# An antibody against a phage head closure protein

A tryptophan flanked by arginines marks this site on our target, a phage head closure protein. The binder is an antibody Fv, numbered sequentially along each chain shown. Every structure and outcome here is computed, with nothing measured in a laboratory.

Target: MSRLVREGELRARALLETPVDSVDDAGSLVRVWRPVASVWAKIAPRRGAEVFVAGEQESVLTSEVVVRWRSDVASPMRFRVGARALLIRAAFDPDGQRRFLVCICEEFAA

Starting design: VH: QVQLQQSGDDLVKPGASVKLSCKASGYTFTNHDMDWIKQRPGQGLEWIGRIYPKIGDIYYNEIFKGKATLTVDISSSTAYIQLSSLSSEDSAVYFCAREHSITGELDYWGQGTSVTVSS VL: DIQMTQSPASLSASVGETVTITCRTSGDVFGYLAWYQQKQGKSPQLLVYNANKLADGVPSRFSGSGSVTQYTLKISSLQPEDFGNYYCQHYYKAPYTFGGGTKVEIK

Structure prediction before any mutation:
Amino acid sequence: MSRLVREGELRARALLETPVDSVDDAGSLVRVWRPVASVWAKIAPRRGAEVFVAGEQESVLTSEVVVRWRSDVASPMRFRVGARALLIRAAFDPDGQRRFLVCICEEFAA
Amino acid sequence: QVQLQQSGDDLVKPGASVKLSCKASGYTFTNHDMDWIKQRPGQGLEWIGRIYPKIGDIYYNEIFKGKATLTVDISSSTAYIQLSSLSSEDSAVYFCAREHSITGELDYWGQGTSVTVSS
Amino acid sequence: DIQMTQSPASLSASVGETVTITCRTSGDVFGYLAWYQQKQGKSPQLLVYNANKLADGVPSRFSGSGSVTQYTLKISSLQPEDFGNYYCQHYYKAPYTFGGGTKVEIK
Repeated sequence: MSRLVREGELRARALLETPVDSVDDAGSLVRVWRPVASVWAKIAPRRGAEVFVAGEQESVLTSEVVVRWRSDVASPMRFRVGARALLIRAAFDPDGQRRFLVCICEEFAA
Repeated sequence: QVQLQQSGDDLVKPGASVKLSCKASGYTFTNHDMDWIKQRPGQGLEWIGRIYPKIGDIYYNEIFKGKATLTVDISSSTAYIQLSSLSSEDSAVYFCAREHSITGELDYWGQGTSVTVSS
Repeated sequence: DIQMTQSPASLSASVGETVTITCRTSGDVFGYLAWYQQKQGKSPQLLVYNANKLADGVPSRFSGSGSVTQYTLKISSLQPEDFGNYYCQHYYKAPYTFGGGTKVEIK
């Protein structure tokens, strides 16, 4: 169990955001991000991969983000950590005790 | 209304330990981190650490590891700091302060407890 | 650890003057910065959070600004009750350090 969550490891501030979709003056769909909460987080080291997005090859960085358990964390929400935006793909309670939430996140390289 | 009521001031001997309390009321105690801050006479503010009461998750400022121990009693909505092996450098006012659950700043502070370590 | 450098350490001003206090950080705190006021013998009280948001009940003569590594508290038209100590604090990444403080005194 290399990913057991330990006390005192949640040291970074992350902003949990949910998308809000709207239509602009030109009729185009626009996504803005609404803050939900700032949370203490542990951000695991990034891992790289290549995927295709809309037919183009993109570099994807995957990170685990561990936060305290909460019921409202789900895809397609994201964490904003400093300048990084980490799209939540999945979130799970690693020991089932509603103490922590392990979030599998992706970000695309610019 | 949110209140943080801290225990009374203490005069203690060098080498002893002291346990200070911070009783919270007017909000859901388990939804907010509680932070502890030290202020020596005529000096600025030093962050000691924080505890999340729901699960007991703690982060200590490294310079206070081994000096300070943070605990909570959820049933009484009370946070505690224990200071061990007291010396003159530990003479200070100790504050508890609540973190805002969404934005994280210290929005309510206790009145402070003065600890004096006699020689 | 992110270091906080607050300036000036002290200032003297008259009622009605405008003063500015600066807080510099050794690394980007991404706007996770608060300002507190502490009057003599009292606990600190929140004035500004997230760099530029005014806390409830705080008079509009207080304002915060700044980004990245430089943040400013401005007090317009000082009142007698505004004299005291002012501290900045970041809460981006532990430890959540405070600035050294600024004492605002009556001239």

I mark antibody residues as heavy or light; all others belong to the target. At the start, heavy Arg50, heavy Glu99 and light Tyr96 surround that tryptophan, Trp40. Heavy Asp33 and heavy Asp57 form salt bridges with Arg68, and heavy Glu99 forms one with Arg13. CDR-L3 makes backbone hydrogen bonds with the strand carrying Arg11 and Arg13. Each mutant is built from, and compared with, the best design so far.

## 1. Heavy 55 and 57

So if I put proline in place of heavy Ile55 and glutamate in place of heavy Asp57, does predicted binding go down? Yes, it drops sharply.

In CDR-H2, the isoleucine rests against Arg99 and Phe100, while the aspartate bonds to Arg68 and the Gly8 backbone. The mutant cannot be placed reliably, so distortion of this loop is only a guess.

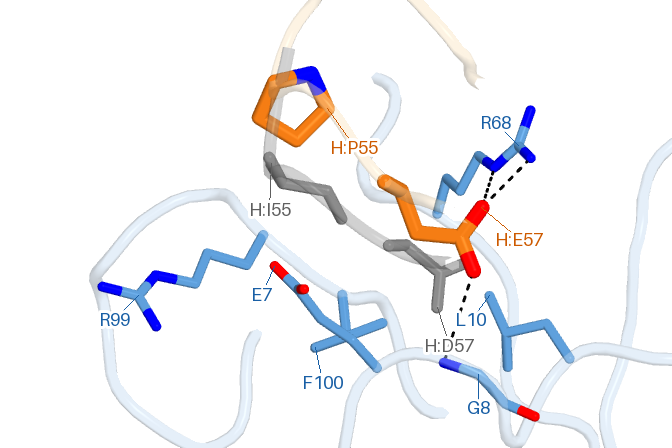
Heavy Pro55 and heavy Glu57 near Gly8, Arg68, Arg99 and Phe100, with old side chains gray, new ones orange and target residues blue. In every panel, a dashed line is a polar contact in that particular model; some don't hold up in repeat predictions, and the text doesn't count them.

## 2. Light 32 and 93

How would you rate tryptophan in place of light Tyr32, with tyrosine in place of light Lys93? The pair is predicted to help greatly, and both carry forward.

The tryptophan keeps contact with Arg13 and reaches Leu15. The tyrosine removes a positive charge beside Arg11 and lies against Arg11 and Ala12. Added surface or relieved repulsion could explain the gain.

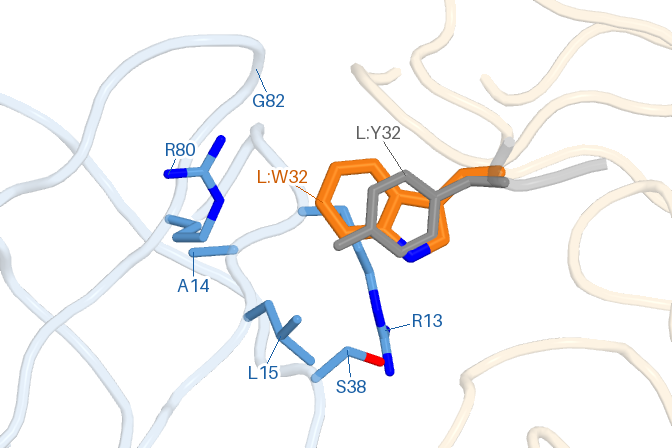
Light Trp32 near Arg13 and Leu15.

## 3. Heavy 59 and light 30

Is asparagine in place of heavy Tyr59, with histidine in place of light Phe30, likely to harm binding? Yes, harm is predicted.

The tyrosine spans Gly8 through Arg11, whereas asparagine offers just a hydrogen bond to the Gly8 backbone. Histidine touches Val81 and Gly82 instead of Gly82 and Ala83. Reduced aromatic coverage at either position may be responsible.

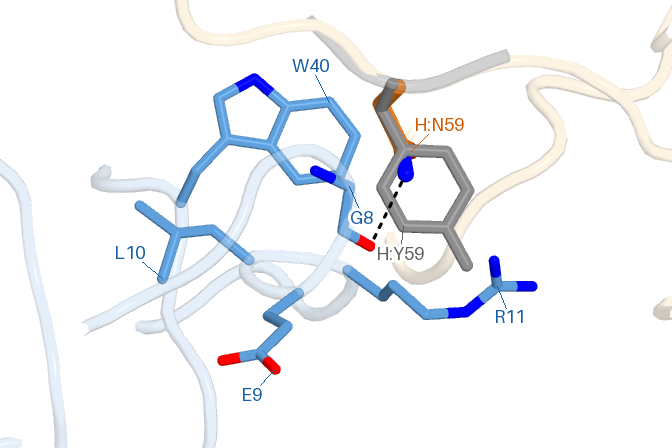
Heavy Asn59 beside Gly8 through Arg11.

## 4. Light 94

Which way does aspartate in place of light Ala94 shift affinity? Neither way: predicted affinity is about unchanged, and alanine stays.

The alanine's backbone bonds to Arg11 disappear, and the aspartate only grazes Trp40. The antibody shifts, gaining other CDR-L3 contacts with Ala12 and Arg13 while losing CDR-H2 bonds to Gly8 and Leu10. These changes may cancel.

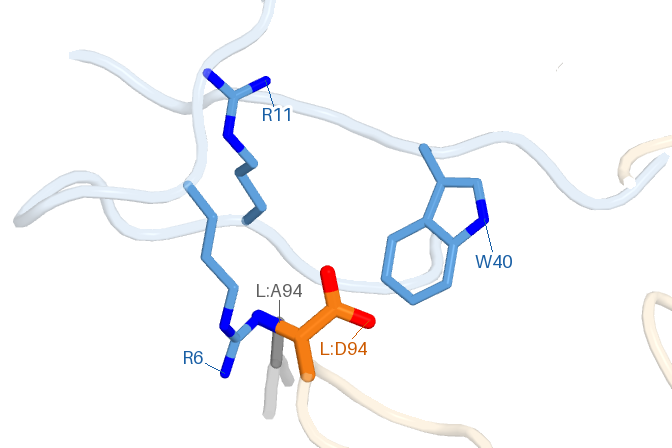
Light Asp94 near Arg11 and Trp40.

## 5. Light 92 and 94

With glutamine in place of light Tyr92 and aspartate in place of light Ala94, is the mutant stronger or weaker? Neither; its modelled binding is about on par, and it is not kept.

Glutamine preserves the backbone bond with Arg13 but gives up Gly82. This time the aspartate stays against Arg11 and forms a salt bridge, while heavy Tyr59 loses its hydrogen bond to that arginine. It looks like an even trade.

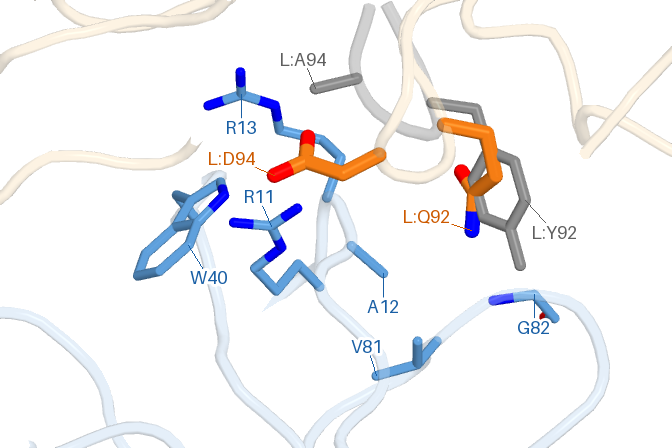
Light Gln92 and light Asp94 near Arg11, Arg13 and Gly82.

## 6. Light 32 and 92

Can you tell me whether phenylalanine in place of light Trp32, with glutamate in place of light Tyr92, binds better, worse or the same? Far worse, the prediction says.

The original rings cover Arg13, Leu15 and Gly82. An acid near Arg13 sounds attractive, but no dependable arrangement emerges, so contacts cannot explain the loss.

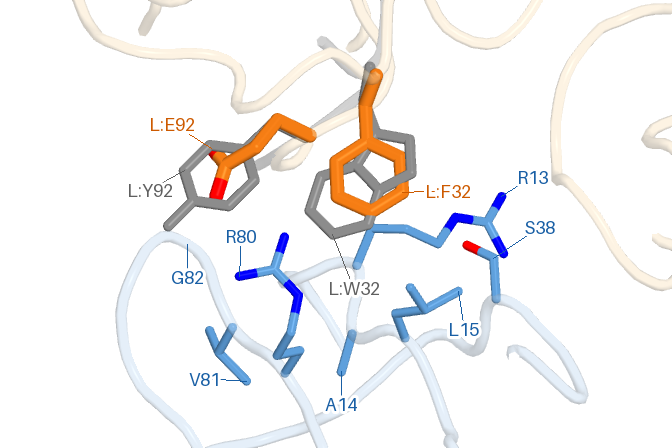
Light Phe32 and light Glu92 near Arg13, Leu15 and Gly82.

## 7. Heavy 103 and light 32

If I introduce asparagine in place of heavy Thr103 and tyrosine in place of light Trp32, does computed binding fall? Yes, steeply.

Threonine and asparagine both merely brush Arg13 and Ser38. The tyrosine keeps Arg13 but loses Leu15, and heavy Tyr59 leaves Leu10. Such modest changes hardly account for so large a drop.

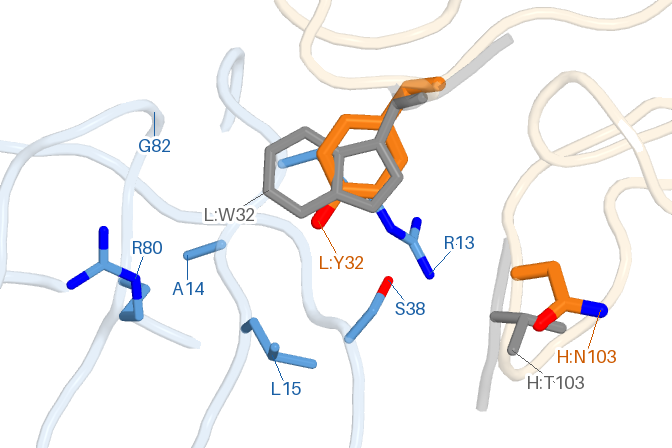
Heavy Asn103 and light Tyr32 near Arg13, Leu15 and Ser38.

## 8. Heavy 59 and 104

Take glutamate in place of heavy Tyr59 and leucine in place of heavy Gly104: helpful, harmful or neutral? They hurt predicted binding badly.

The mutant has no trustworthy placement. Glutamate removes the ring covering Gly8 through Arg11, and leucine adds bulk where glycine sits close to Arg13 and Ser38. Either could be at fault.

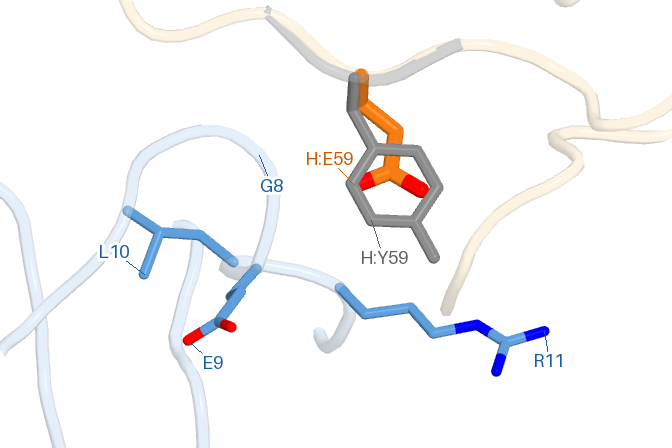
Heavy Glu59, laid onto the earlier design's pose, beside Gly8 through Arg11.

## 9. Light 30

Should we expect glutamine in place of light Phe30 to harm binding? Yes, it is predicted to.

Phenylalanine covers Gly82 and Ala83; glutamine reaches only Gly82, and light Tyr92 loses its own contact there. This loop of small residues seems to favor a broad, nonpolar ring, consistent with the earlier histidine mutant.

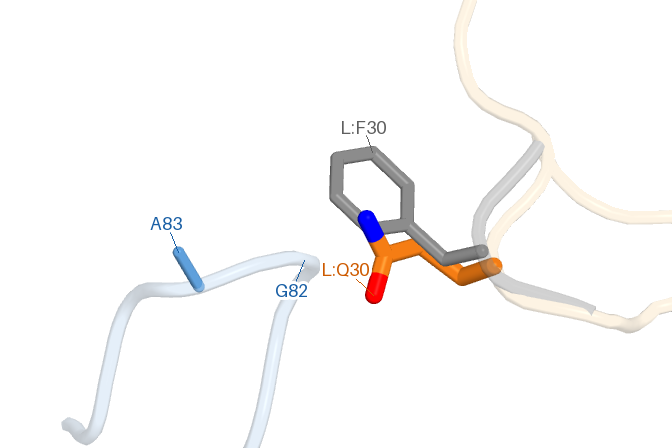
Light Gln30 beside Gly82 and Ala83.

## 10. Heavy 50 and 102

Where does affinity go with methionine in place of heavy Arg50 and tyrosine in place of heavy Ile102? Downward, by prediction.

Methionine still touches Trp40 and removes a positive charge near Arg68, but loses the hydrogen bond to the Leu10 backbone. Neighboring contacts with Gly8 also vanish. Tyrosine keeps the isoleucine's contacts and adds Val36, so I suspect a loosened CDR-H2, though neither substitution is tested alone.

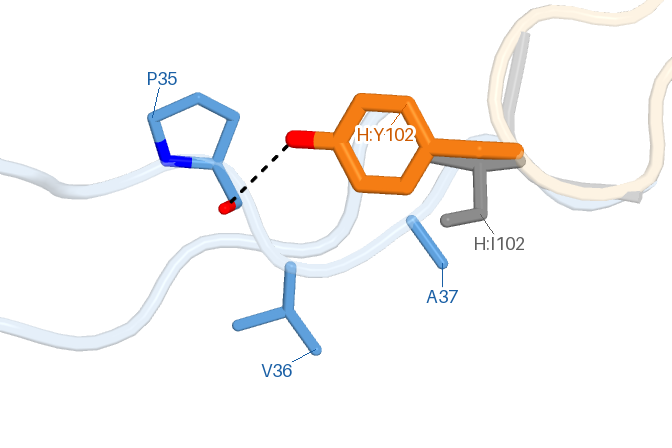
Heavy Tyr102 near Pro35, Val36 and Ala37.

## 11. Heavy 50 and light 93

Does glutamine in place of heavy Arg50, with tryptophan in place of light Tyr93, make a stronger or weaker binder? A much weaker one, as modelled.

Tryptophan keeps the tyrosine's contacts with Arg11 and Ala12. Glutamine hydrogen-bonds to Trp40 instead of Leu10, and heavy Ile55 moves from Arg99 and Phe100 to Arg68. Again, the arginine may help position CDR-H2.

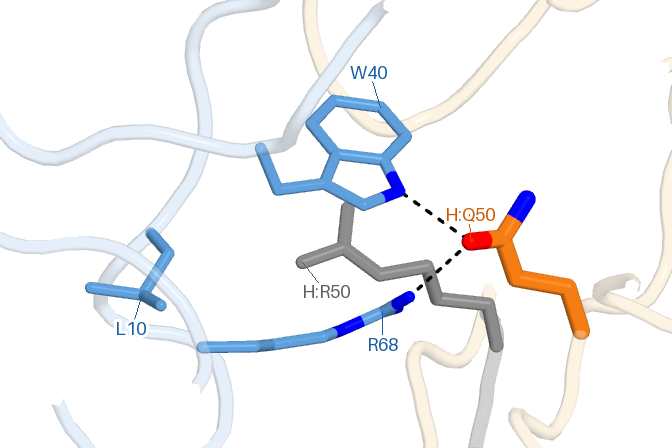
Heavy Gln50 near Leu10, Trp40 and Arg68.

## 12. Light 32

Is tyrosine in place of light Trp32, by itself, better, worse or the same? Predicted binding is better, and this reversion carries forward.

Tyrosine keeps Arg13 and gives up Leu15, a contact that appears dispensable. The design now differs from the start only by light Tyr93, which therefore earns the credit for mutant 2. Likewise, the loss in mutant 7 now points to heavy Asn103.

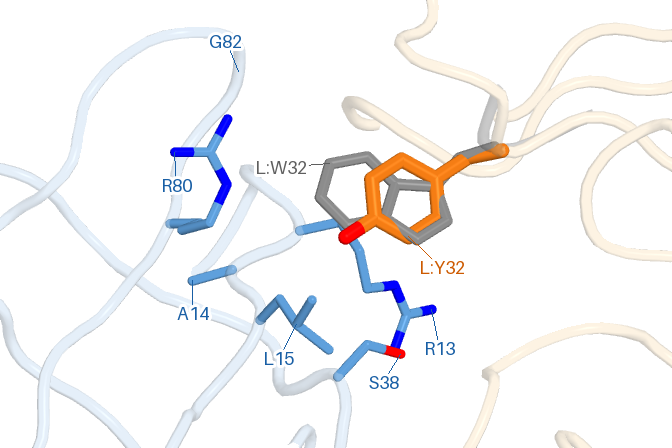
Light Tyr32 near Arg13 and Leu15.

## 13. Heavy 102 and light 96

So if I put glutamate in place of heavy Ile102 and arginine in place of light Tyr96, does predicted binding go down? No, it goes up, and both are kept.

Glutamate retains the contact with Ala37 and the backbone bonds to Ser38. Arginine loses the tyrosine's hydrogen bond to Arg13 and scarcely reaches Trp40, while light Tyr32 gains Ser38. These contacts do not clearly explain the gain, and neither substitution can claim it alone.

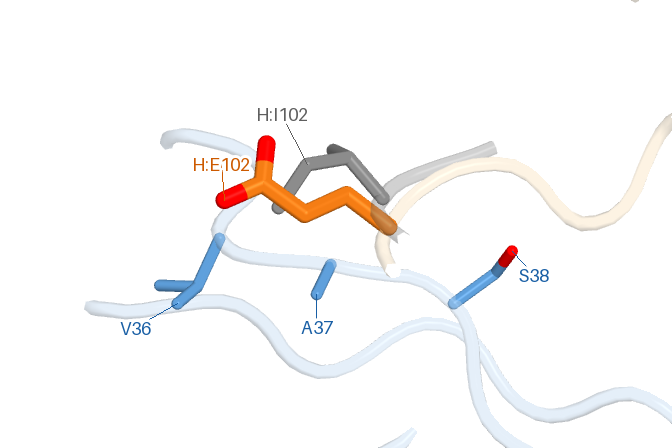
Heavy Glu102 beside Val36, Ala37 and Ser38.

## 14. Light 32

What about arginine in place of light Tyr32: does it help, hurt or do nothing? It hurts computed binding.

The ring lies against Arg13 and Ser38, which arginine only skims, and CDR-H3 loses contacts with Ala37 and Ser38. A flexible, positive side chain probably suits the neighborhood of Arg13 less well than an aromatic one.

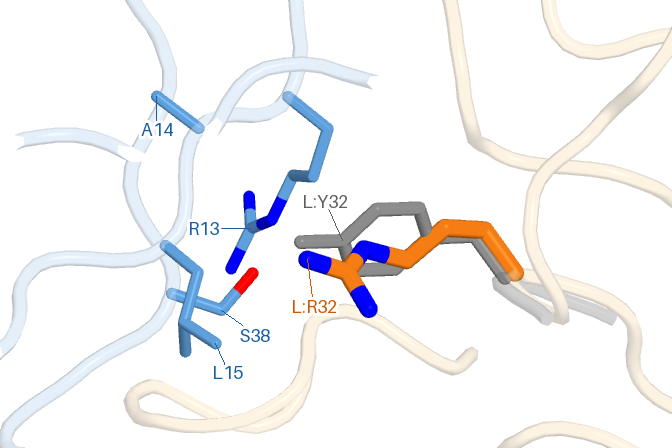
Light Arg32 near Arg13, Leu15 and Ser38.

## 15. Heavy 104

Is tyrosine in place of heavy Gly104 likely to be harmful? Yes, predicted binding suffers greatly.

Where glycine makes little contact, tyrosine presses against Arg13, Ser38, Val39 and Trp40. Yet heavy Glu99 loses its Arg13 salt bridge, heavy Glu102 leaves Ala37, and heavy Tyr59 loses its bond to Arg11. The added bulk apparently displaces its neighbors.

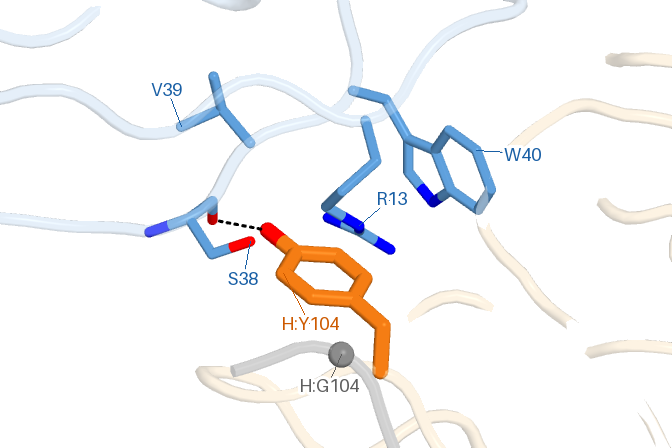
Heavy Tyr104 near Arg13, Ser38, Val39 and Trp40.

## 16. Heavy 59 and light 30

In which direction do leucine in place of heavy Tyr59 and proline in place of light Phe30 move affinity? Neither; expected affinity is about level, and the pair is not kept.

Leucine holds Gly8 and Arg11 but not Leu10; proline holds Gly82 but not Ala83. Given the earlier polar substitutions, nonpolar character may matter more here than aromaticity. The heavy Glu99 salt bridge also disappears, so losing it need not be costly.

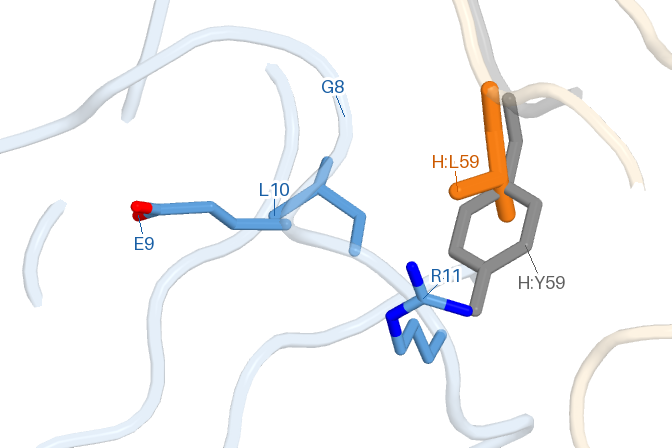
Heavy Leu59 beside Gly8 through Arg11.

## 17. Heavy 104 and light 93

With methionine in place of heavy Gly104 and leucine in place of light Tyr93, is the mutant stronger or weaker than the best design so far? It is predicted to be weaker.

Leucine preserves contact with Arg11 and Ala12. Methionine fills the same space as the tyrosine in mutant 15, and the same neighboring contacts are lost, again suggesting crowding.

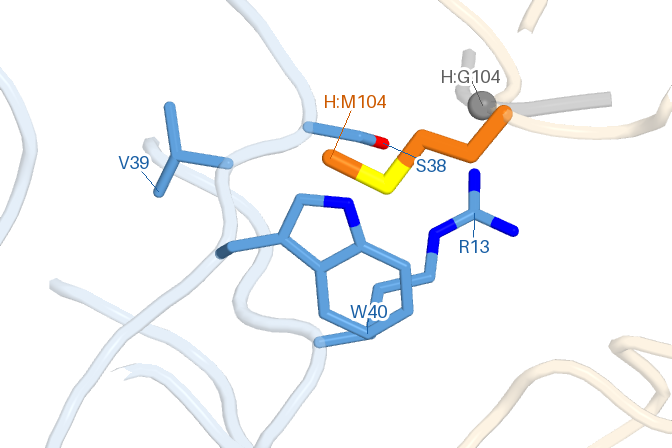
Heavy Met104 near Arg13, Ser38, Val39 and Trp40.

## 18. Heavy 104 and light 92

Can you tell me how proline in place of heavy Gly104, with arginine in place of light Tyr92, compares? Its computed binding is worse.

Proline meets Arg13 and Trp40, with the same losses nearby. Arginine keeps the backbone bond to Arg13 but lets go of Gly82. Crowding, a stiffer loop or extra positive charge could each contribute.

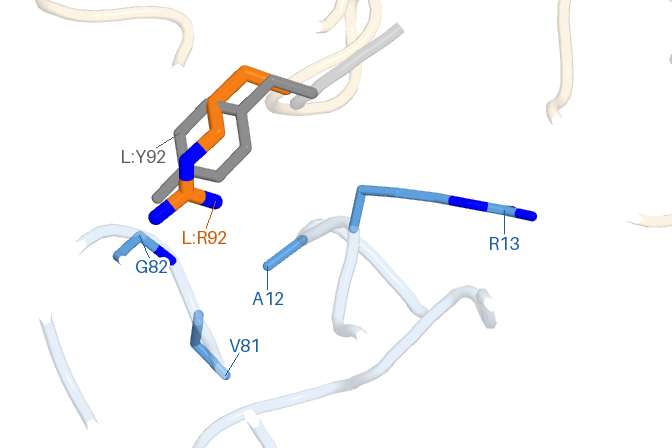
Light Arg92 near Ala12, Arg13 and Gly82.

## What this target wants

The best design overall is mutant 13, carrying heavy Glu102, light Tyr93 and light Arg96. Its interface is modelled with confidence, and its predicted binding is far better than the start's.

Final design: VH: QVQLQQSGDDLVKPGASVKLSCKASGYTFTNHDMDWIKQRPGQGLEWIGRIYPKIGDIYYNEIFKGKATLTVDISSSTAYIQLSSLSSEDSAVYFCAREHSETGELDYWGQGTSVTVSS VL: DIQMTQSPASLSASVGETVTITCRTSGDVFGYLAWYQQKQGKSPQLLVYNANKLADGVPSRFSGSGSVTQYTLKISSLQPEDFGNYYCQHYYYAPRTFGGGTKVEIK

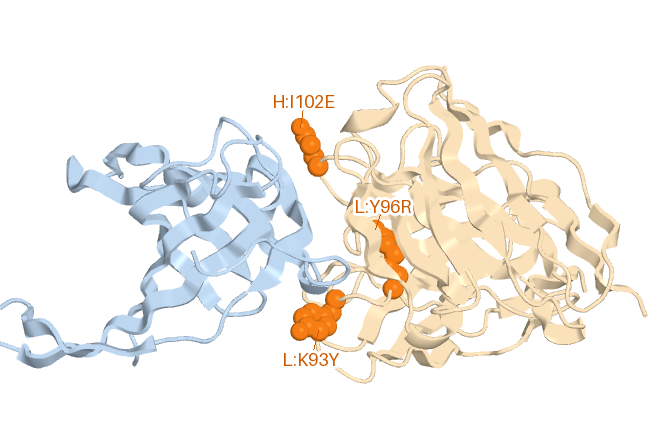
The final complex, with the target pale blue, the binder pale orange and side chains that differ from the start as orange spheres.

The clearest predicted gain comes from tyrosine instead of lysine at light 93, beside Arg11. At light 32, against Arg13, the predictions favor tyrosine over tryptophan or arginine. They favor heavy Glu102 and light Arg96 as a pair, and nonpolar side chains at heavy 59 and light 30, over the Gly8 and Gly82 loops.

They also support keeping heavy Arg50 against Leu10 and Trp40, although that evidence comes from paired substitutions. The best design retains the acids facing Arg68 and Arg13, heavy Ile55 against Arg99 and Phe100, and the backbone bonds from light 92 and 94 to the target's strand.

The predictions argue against asparagine at heavy 103 and against replacing glycine at heavy 104, where larger side chains appear to gain contacts at their neighbors' expense.